User: The target is a helix-turn-helix transcriptional regulator from Streptomyces.

Target sequence: MPPVRTSNNRTLRDIAGEAREVIERGVEDPDISPVLIARTLGISVRTLHRSFSTTGESVMALVRRRRLQKAHEDLVQSGDIAKVSEIAARWLFSDASHFIRNFKSIYGATPAAYLRSLKNTRDS

Starting nanobody, numbered sequentially along the chain: QVQLQESGGGLVQAGDSLRLSCAASGRTLGKYYMGWFRQAPGKEREFVAGINWYVGITHYADFVKGRFTISRDNVKNTVYLQMNSLKPEDTAVYYCAAVRIGYDFLKPENYGYWGQGTQVTVSS

Co-folded model of the target and the binder:
């Protein structure tokens, strides 16, 4: 989508970038929402949604993707499958099963299988 | 960024084998998922196989049914697709593609880097 200047010289692309920064700072906040993000940026919810209309991903889908990516980082750093429930809770997944399904969808294996493959790669 | 170059396509008979190569340049692949997609005339681009470069985990579309094998060579920065027992329905342009780990690797719209494609034609 081509950039369109708003009344304050903020393009929709600029707004999407600002929203991503708000999301990054608030990724652990259970109350994050389109309303909260829009208020933080001084824009309407409609404008926020418009800024994401061509990205292929809604505002809350981005929040969920960033949470999953943070969980992946924690998992890799710990190397410990026993921490799966703790990591899932930290990043606001409803339960371990939900986390495991989403992790597998994006990373291609369950957390346990992923850690086994990582150890094999490092031991090679 | 990442530049991708496919090779190894051609015209073969049903039952034959081909090996496709995808040479990557521009940066290390350690944070990337590498995918092979194919597109037959009049059809949408579809996932064939992929590899998480970081941990080496592989995935295959159901229609592959053990006939294709993806592999990587870290020294040559190259991904291979070994295609055995080829069928006329495998006729397509095959594309190599790359996406950062942490995105849905089944969605072609998530891939930021694409090769030019190599034609595979399987005659009966």
């Amino acid at each position: 989508m081509p950039p369109v200047r708003t009344s304050n010289n903020r393009t929709l692309r600029d707004i999407a970038g600002e929203a991503r920064e708000v999301i990054e700072r608030g990724v652990e906040d259970p109350d994050i929402s389109p309303v909260l993000i829009a208020r933080t940026l001084g824009i309407s919810v409609r404008t926020l949604h418009r800024s994401f209309s061509t990205t292929g991903e809604s505002v809350m889908a981005l929040v969920r993707r960033r949470r999953l990516q943070k969980a992946h980082e924690d998992l890799v750093q710990s190397g410990d499958i026993a921490k799966v429930s703790e990591i899932a809770a930290r990043w606001l997944f409803s339960d371990a099963s939900h986390f495991i399904r989403n992790f597998k969808s994006i990373y291609g294996a369950t957390p346990a299988a992923y850690l086994r493959s990582l150890k094999n790669t490092r031991d090679s | 960024q990442v530049q991708l170059q496919e090779s190894g396509g051609g015209l073969v008979q049903a039952g034959d084998s081909l090996r496709l190569s995808c040479a990557a340049s521009g940066r290390t692949l350690g944070k990337y998922y590498m995918g092979w997609f194919r597109q037959a005339p009049g059809k949408e681009r579809e996932f064939v196989a992929g590899i998480n470069w970081y941990v080496g985990i592989t995935h295959y579309a159901d229609f592959v049914k053990g006939r294709f094998t993806i592999s990587r060579d870290n020294v040559k920065n190259t991904v291979y697709l070994q295609m055995n027992s080829l069928k006329p329905e495998d006729t397509a342009v095959y594309y190599c593609a790359a996406v950062r780990i942490g995105y849905d690797f089944l969605k072609p719209e998530n891939y930021g880097y694409w090769g030019q494609g190599t034609q595979v034609t399987v005659s009966s």

Expert: Every structure and outcome here is predicted, and none comes from measurement.

User: The first candidate has V55F and H59N in the nanobody's CDR2. V55 rests against target Y114, S117 and L118, with a backbone hydrogen bond to T121. H59 touches target G108 and hydrogen-bonds to its backbone. Good or bad for binding?

Expert: Very bad, by prediction. No reliable binding mode emerges. Phenylalanine may crowd the target helix, or the shorter asparagine may miss G108. The starting nanobody remains the working design.

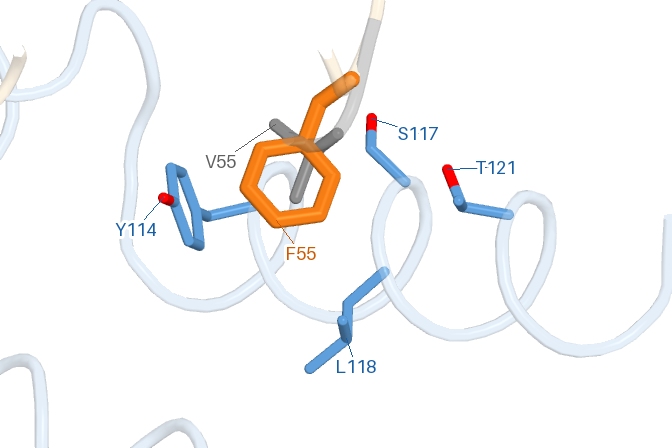
V55F near target Y114, S117, L118 and T121, with the old side chain gray, the new one orange and target residues blue. Each close-up shows one of several predicted models, with close polar atoms joined by dashes; some don't hold up in repeat predictions, and the text doesn't count them.

User: In CDR2, Y54 touches target L118 and hydrogen-bonds to R122, while I57 lies against target A109, Y114 and S117. Is binding gained or reduced with Y54E and I57G?

Expert: Greatly reduced, the predictions say, and the nanobody's position becomes uncertain. Glutamate could in principle pair with R122, but both substitutions remove nonpolar surface, which probably matters more.

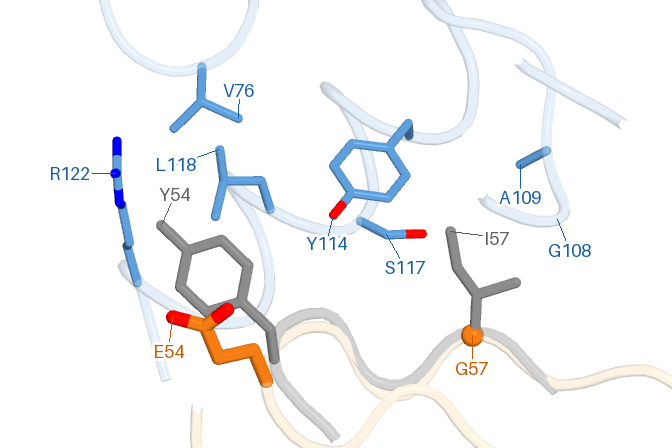
Y54E and I57G overlaid on the earlier pose, near target A109, Y114, L118 and R122.

User: In CDR3, D104 and F105 both touch target I106, and F105 also covers G108. Would a D104N, F105S candidate outcompete the working design?

Expert: No, it is predicted to lose badly, with no convincing complex. Asparagine keeps aspartate's shape without its charge, and serine gives up the ring. Uncovering the hydrophobic I106 is a plausible cause, though the effects aren't separated.

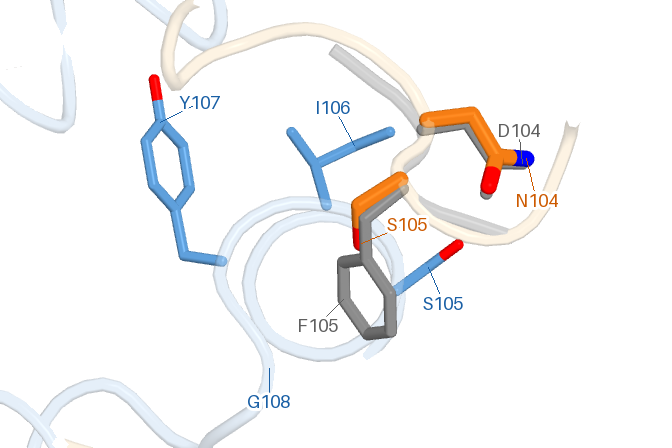
F105S and D104N overlaid on the earlier pose, near target I106 and G108.

User: True or false: Y54S and F105L, replacing the rings that meet target L118 and I106 respectively, would favor binding.

Expert: False; they are expected to disfavor it strongly, and the docking is unreliable. Serine offers L118 little, while leucine, though hydrophobic, may not reproduce phenylalanine's flat contact.

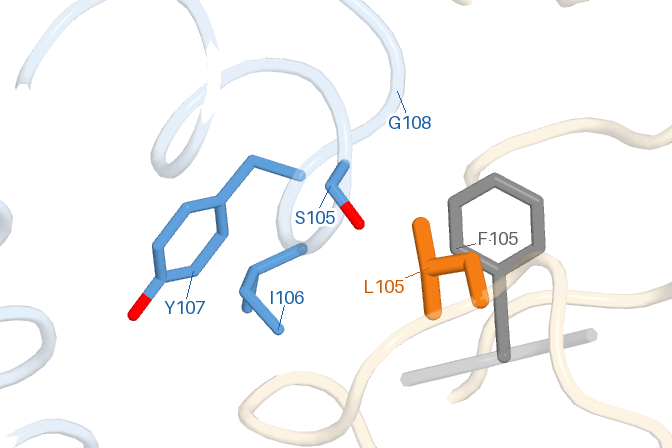
F105L near target S105, I106, Y107 and G108.

User: The nanobody's P108 and E109, in CDR3, have no lasting contact with the target. How's binding affected by P108I and E109S?

Expert: Positively, in the prediction, so this becomes the working design. Neither new residue settles on the target, but the neighboring nanobody K107 gains a hydrogen bond to the backbone of target G56. Removing a rigid proline and a negative charge may let the loop or its lysine reposition.

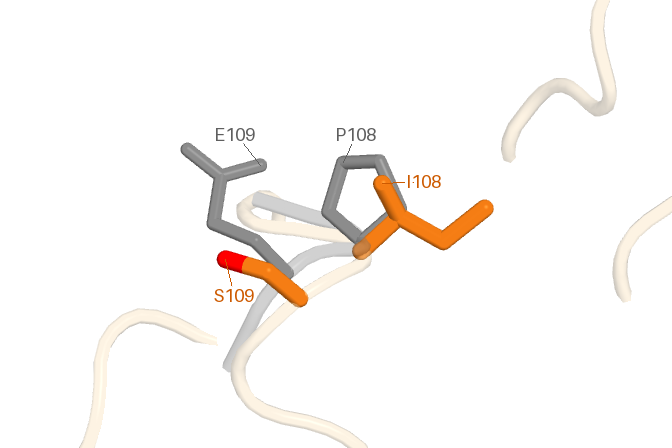
P108I and E109S, with no target residue near enough to draw.

User: In CDR3, G102's backbone hydrogen-bonds to target Q69, D104 touches target I106, and F105 spans I106 and G108. Would G102F, D104S and F105R be expected to raise or lower binding?

Expert: Lower it sharply, most likely. No dependable pose is found. A ring may not fit where glycine approaches Q69, and arginine brings charge to a nonpolar contact.

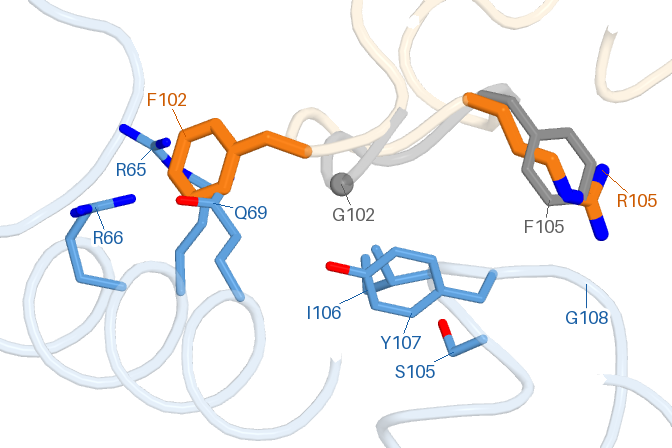
G102F and F105R overlaid on the earlier pose, near target R65, Q69, I106 and G108.

User: Next come G102D and Y103K. G102 bonds to target Q69, and its neighbor Y103 leans on target R65 and hydrogen-bonds to it. Good or bad for binding?

Expert: The prediction is very bad, with no clear placement on the target. Lysine would put a positive charge beside R65, and aspartate may strain a backbone shape that glycine allows.

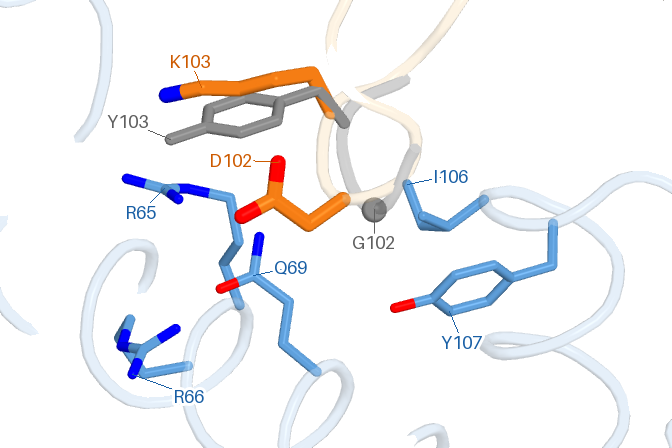
G102D and Y103K overlaid on the earlier pose, near target R65, R66 and Q69.

User: In the working design, Y54 touches target V76 and L118 and hydrogen-bonds to R122. V55 meets target Y114, S117 and L118. Is binding gained or reduced with Y54L and V55T?

Expert: A gain is predicted, and both substitutions are carried forward. L54 keeps only L118. T55 touches Y114 and L118, and its backbone bonds to T121, as valine's did at the start. Meanwhile, the nanobody's H59 loses its hold on target G108.

The contacts alone don't explain the gain. Perhaps a compact leucine and a valine-sized threonine sit more comfortably against the helix. The bonds to R122 and G108 appear dispensable.

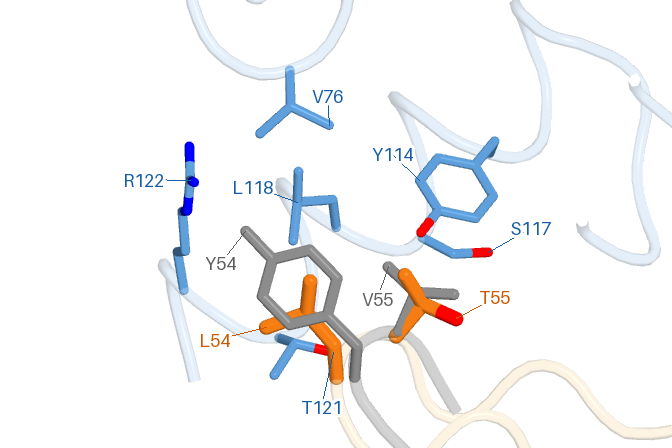
V55T and Y54L near target Y114, L118, T121 and R122.

User: N52 in CDR2 hydrogen-bonds to target Y114, and G102 to target Q69. Would an N52M, G102Q candidate outcompete the working design?

Expert: No, it would plausibly lose. The nanobody is modelled in a different pose, with M52 against target Y107 and Y114 and Q102 against target V76. These contacts apparently don't make up for the original hydrogen bonds and fit.

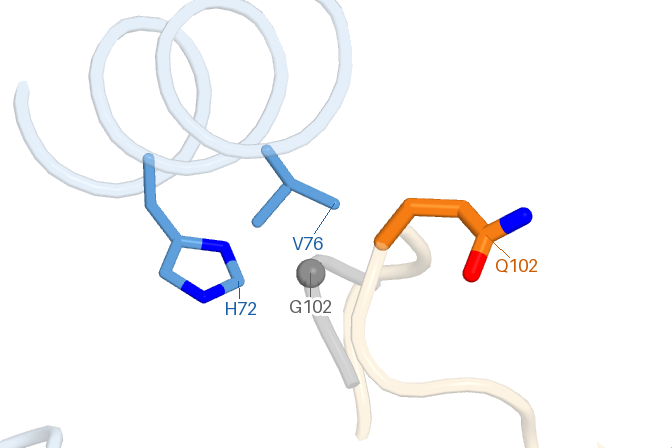
G102Q near target H72 and V76, with the old binder overlaid on the new pose.

User: T28 and M34 in CDR1 make no steady target contact, while N52 bonds to target Y114. True or false: T28N, M34I and N52D would favor binding.

Expert: False; predicted binding falls steeply, and no trustworthy complex forms. Aspartate lacks asparagine's hydrogen-bond donor and adds charge beside Y114. Position 34 usually points into a nanobody's core, so isoleucine could also disturb the loops indirectly.

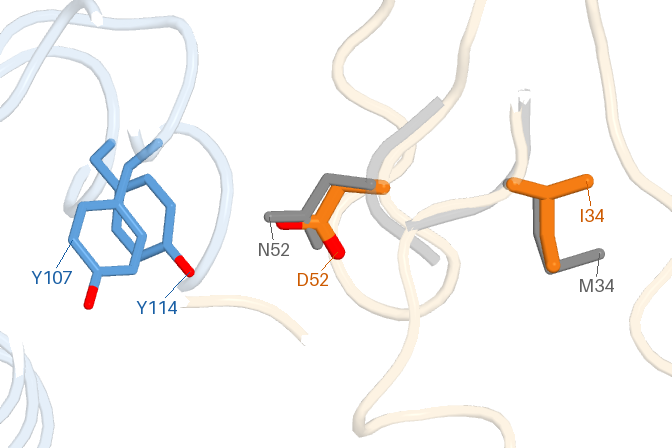
N52D and M34I overlaid on the earlier pose, near target Y107 and Y114.

User: L54 sits on target L118, and F105 on target I106 and G108. How's binding affected by L54R and F105N?

Expert: Very negatively, according to the prediction, which leaves the pose unresolved. Both hydrophobic contacts turn polar, and arginine might also be repelled by target R122.

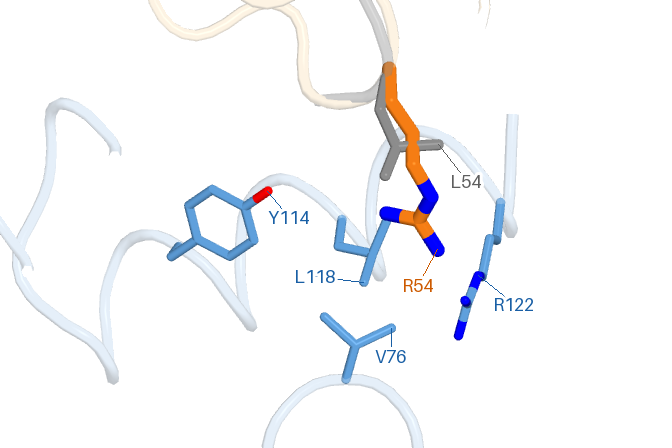
L54R overlaid on the earlier pose, near target V76, Y114, L118 and R122.

User: I57 now nestles among target G108, A109, Y114 and S117. In CDR3, I101 touches target Y107, and Y103 engages target R65. Would I57Y, I101M and Y103I be expected to raise or lower binding?

Expert: Lower it a great deal, most likely; the nanobody finds no definite seat. Tyrosine may be too large at 57, and isoleucine at 103 cannot make the side-chain hydrogen bond to R65. The effect of I101M is hidden among these.

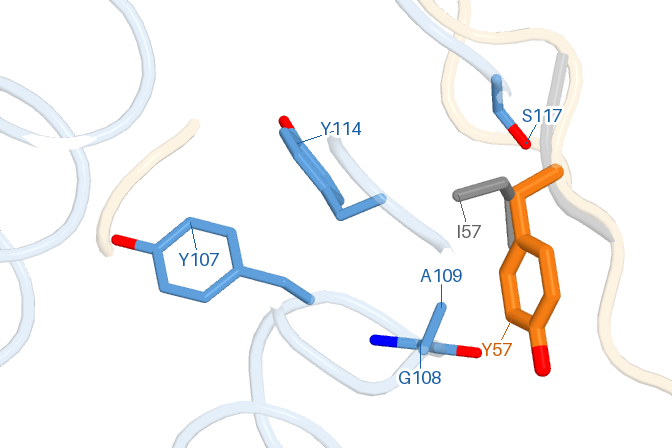
I57Y overlaid on the earlier pose, near target G108, A109, Y114 and S117.

User: T28 and G30 in CDR1 and W53 in CDR2 all lack a persistent target contact. Are T28N, G30S and W53L good or bad for binding?

Expert: Good, by prediction, and all three join the working design. The new residues also stay off the target, so contacts offer no explanation. They might help the binding loops hold their shape. T28N's presence here suggests that its partners caused the earlier setback.

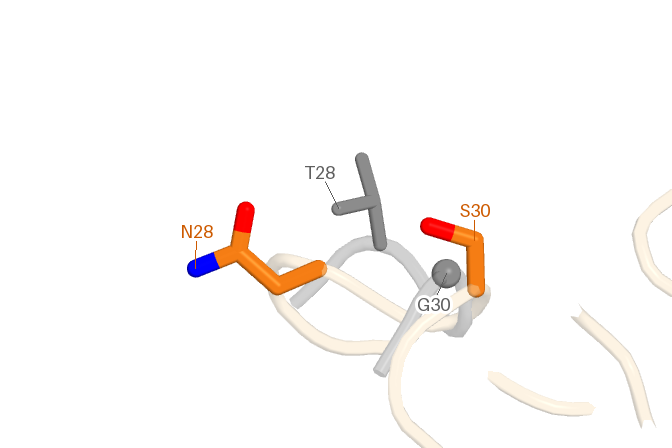
T28N and G30S, with no target residue near enough to draw.

User: I57 fills the space by target G108, A109, Y114 and S117, and F105 covers target I106 and G108. Is binding gained or reduced with I57P and F105Y?

Expert: Heavily reduced, as modelled, with no credible docking. Proline could distort CDR2, and tyrosine's hydroxyl may have no room by the target backbone. F105Y looks mild, but can't be judged apart from the proline.

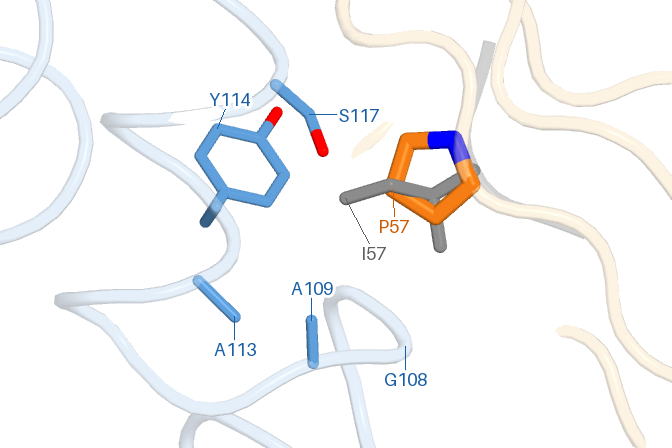
I57P overlaid on the earlier pose, near target G108, A109, Y114 and S117.

User: N52 bonds to target Y114, and G102 to target Q69. T55 touches target Y114 and L118, with a backbone bond to T121. Would an N52I, T55Y, G102D candidate outcompete the working design?

Expert: No, it is expected to lose by a wide margin, and its orientation is uncertain. Isoleucine removes the hydrogen bond at 52, and glycine is lost again. Tyrosine, like phenylalanine earlier, may overfill position 55.

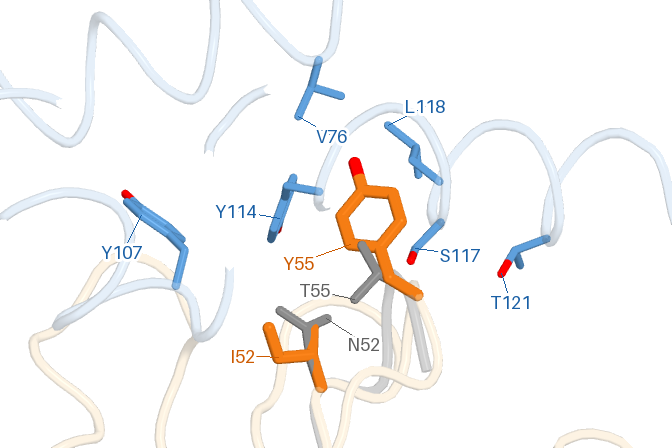
T55Y and N52I overlaid on the earlier pose, near target Y107, Y114, L118 and T121.

User: L54 contacts target L118, G102 bonds to target Q69, and Y103 both touches and bonds to target R65. True or false: L54F, G102A and Y103F would favor binding.

Expert: False; despite their conservative look, they are predicted to disfavor it strongly, leaving no well-defined complex. Since tyrosine was tolerated at 54, the likelier causes are the added methyl at 102 or the missing hydroxyl at 103.

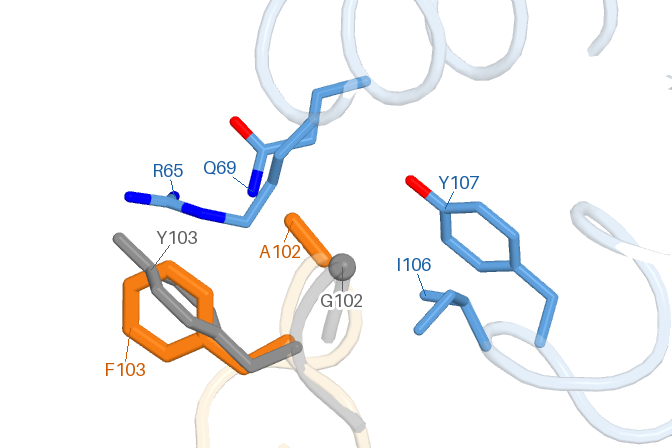
G102A and Y103F overlaid on the earlier pose, near target R65, Q69, I106 and Y107.

User: Which design is best overall?

Expert: The one carrying T28N, G30S, W53L, Y54L, V55T, P108I and E109S. It has a confidently modelled interface and is predicted to bind far better than the starting nanobody.

Its sequence: QVQLQESGGGLVQAGDSLRLSCAASGRNLSKYYMGWFRQAPGKEREFVAGINLLTGITHYADFVKGRFTISRDNVKNTVYLQMNSLKPEDTAVYYCAAVRIGYDFLKISNYGYWGQGTQVTVSS

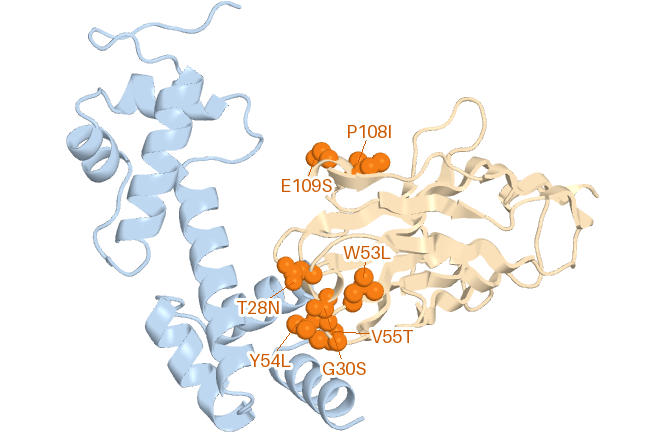
The whole final complex, with the target pale blue, the binder pale orange and side chains that differ from the start as orange spheres.

User: What does this target want from a binder?

Expert: In CDR2, the predictions favor an asparagine at 52 bonding to target Y114 and a compact hydrophobe at 54 on target L118. They also favor a small branched residue at 55, with its backbone reaching target T121, and isoleucine at 57 against target G108, A109, Y114 and S117.

In CDR3, they favor keeping I101 on target Y107, glycine at 102 for the backbone bond to target Q69, and tyrosine's ring and hydroxyl at 103 for target R65. D104 and the nonpolar ring of F105 cover target I106. Every candidate that alters this stretch fares worse.

They disfavor rings at 55, charge at 54, and glycine, proline or tyrosine at 57. Because substitutions always come in groups, these individual preferences are inferences. The predicted gains come from modest reshaping at 54 and 55 and from loop positions outside the contact surface, with the CDR3 contacts left intact.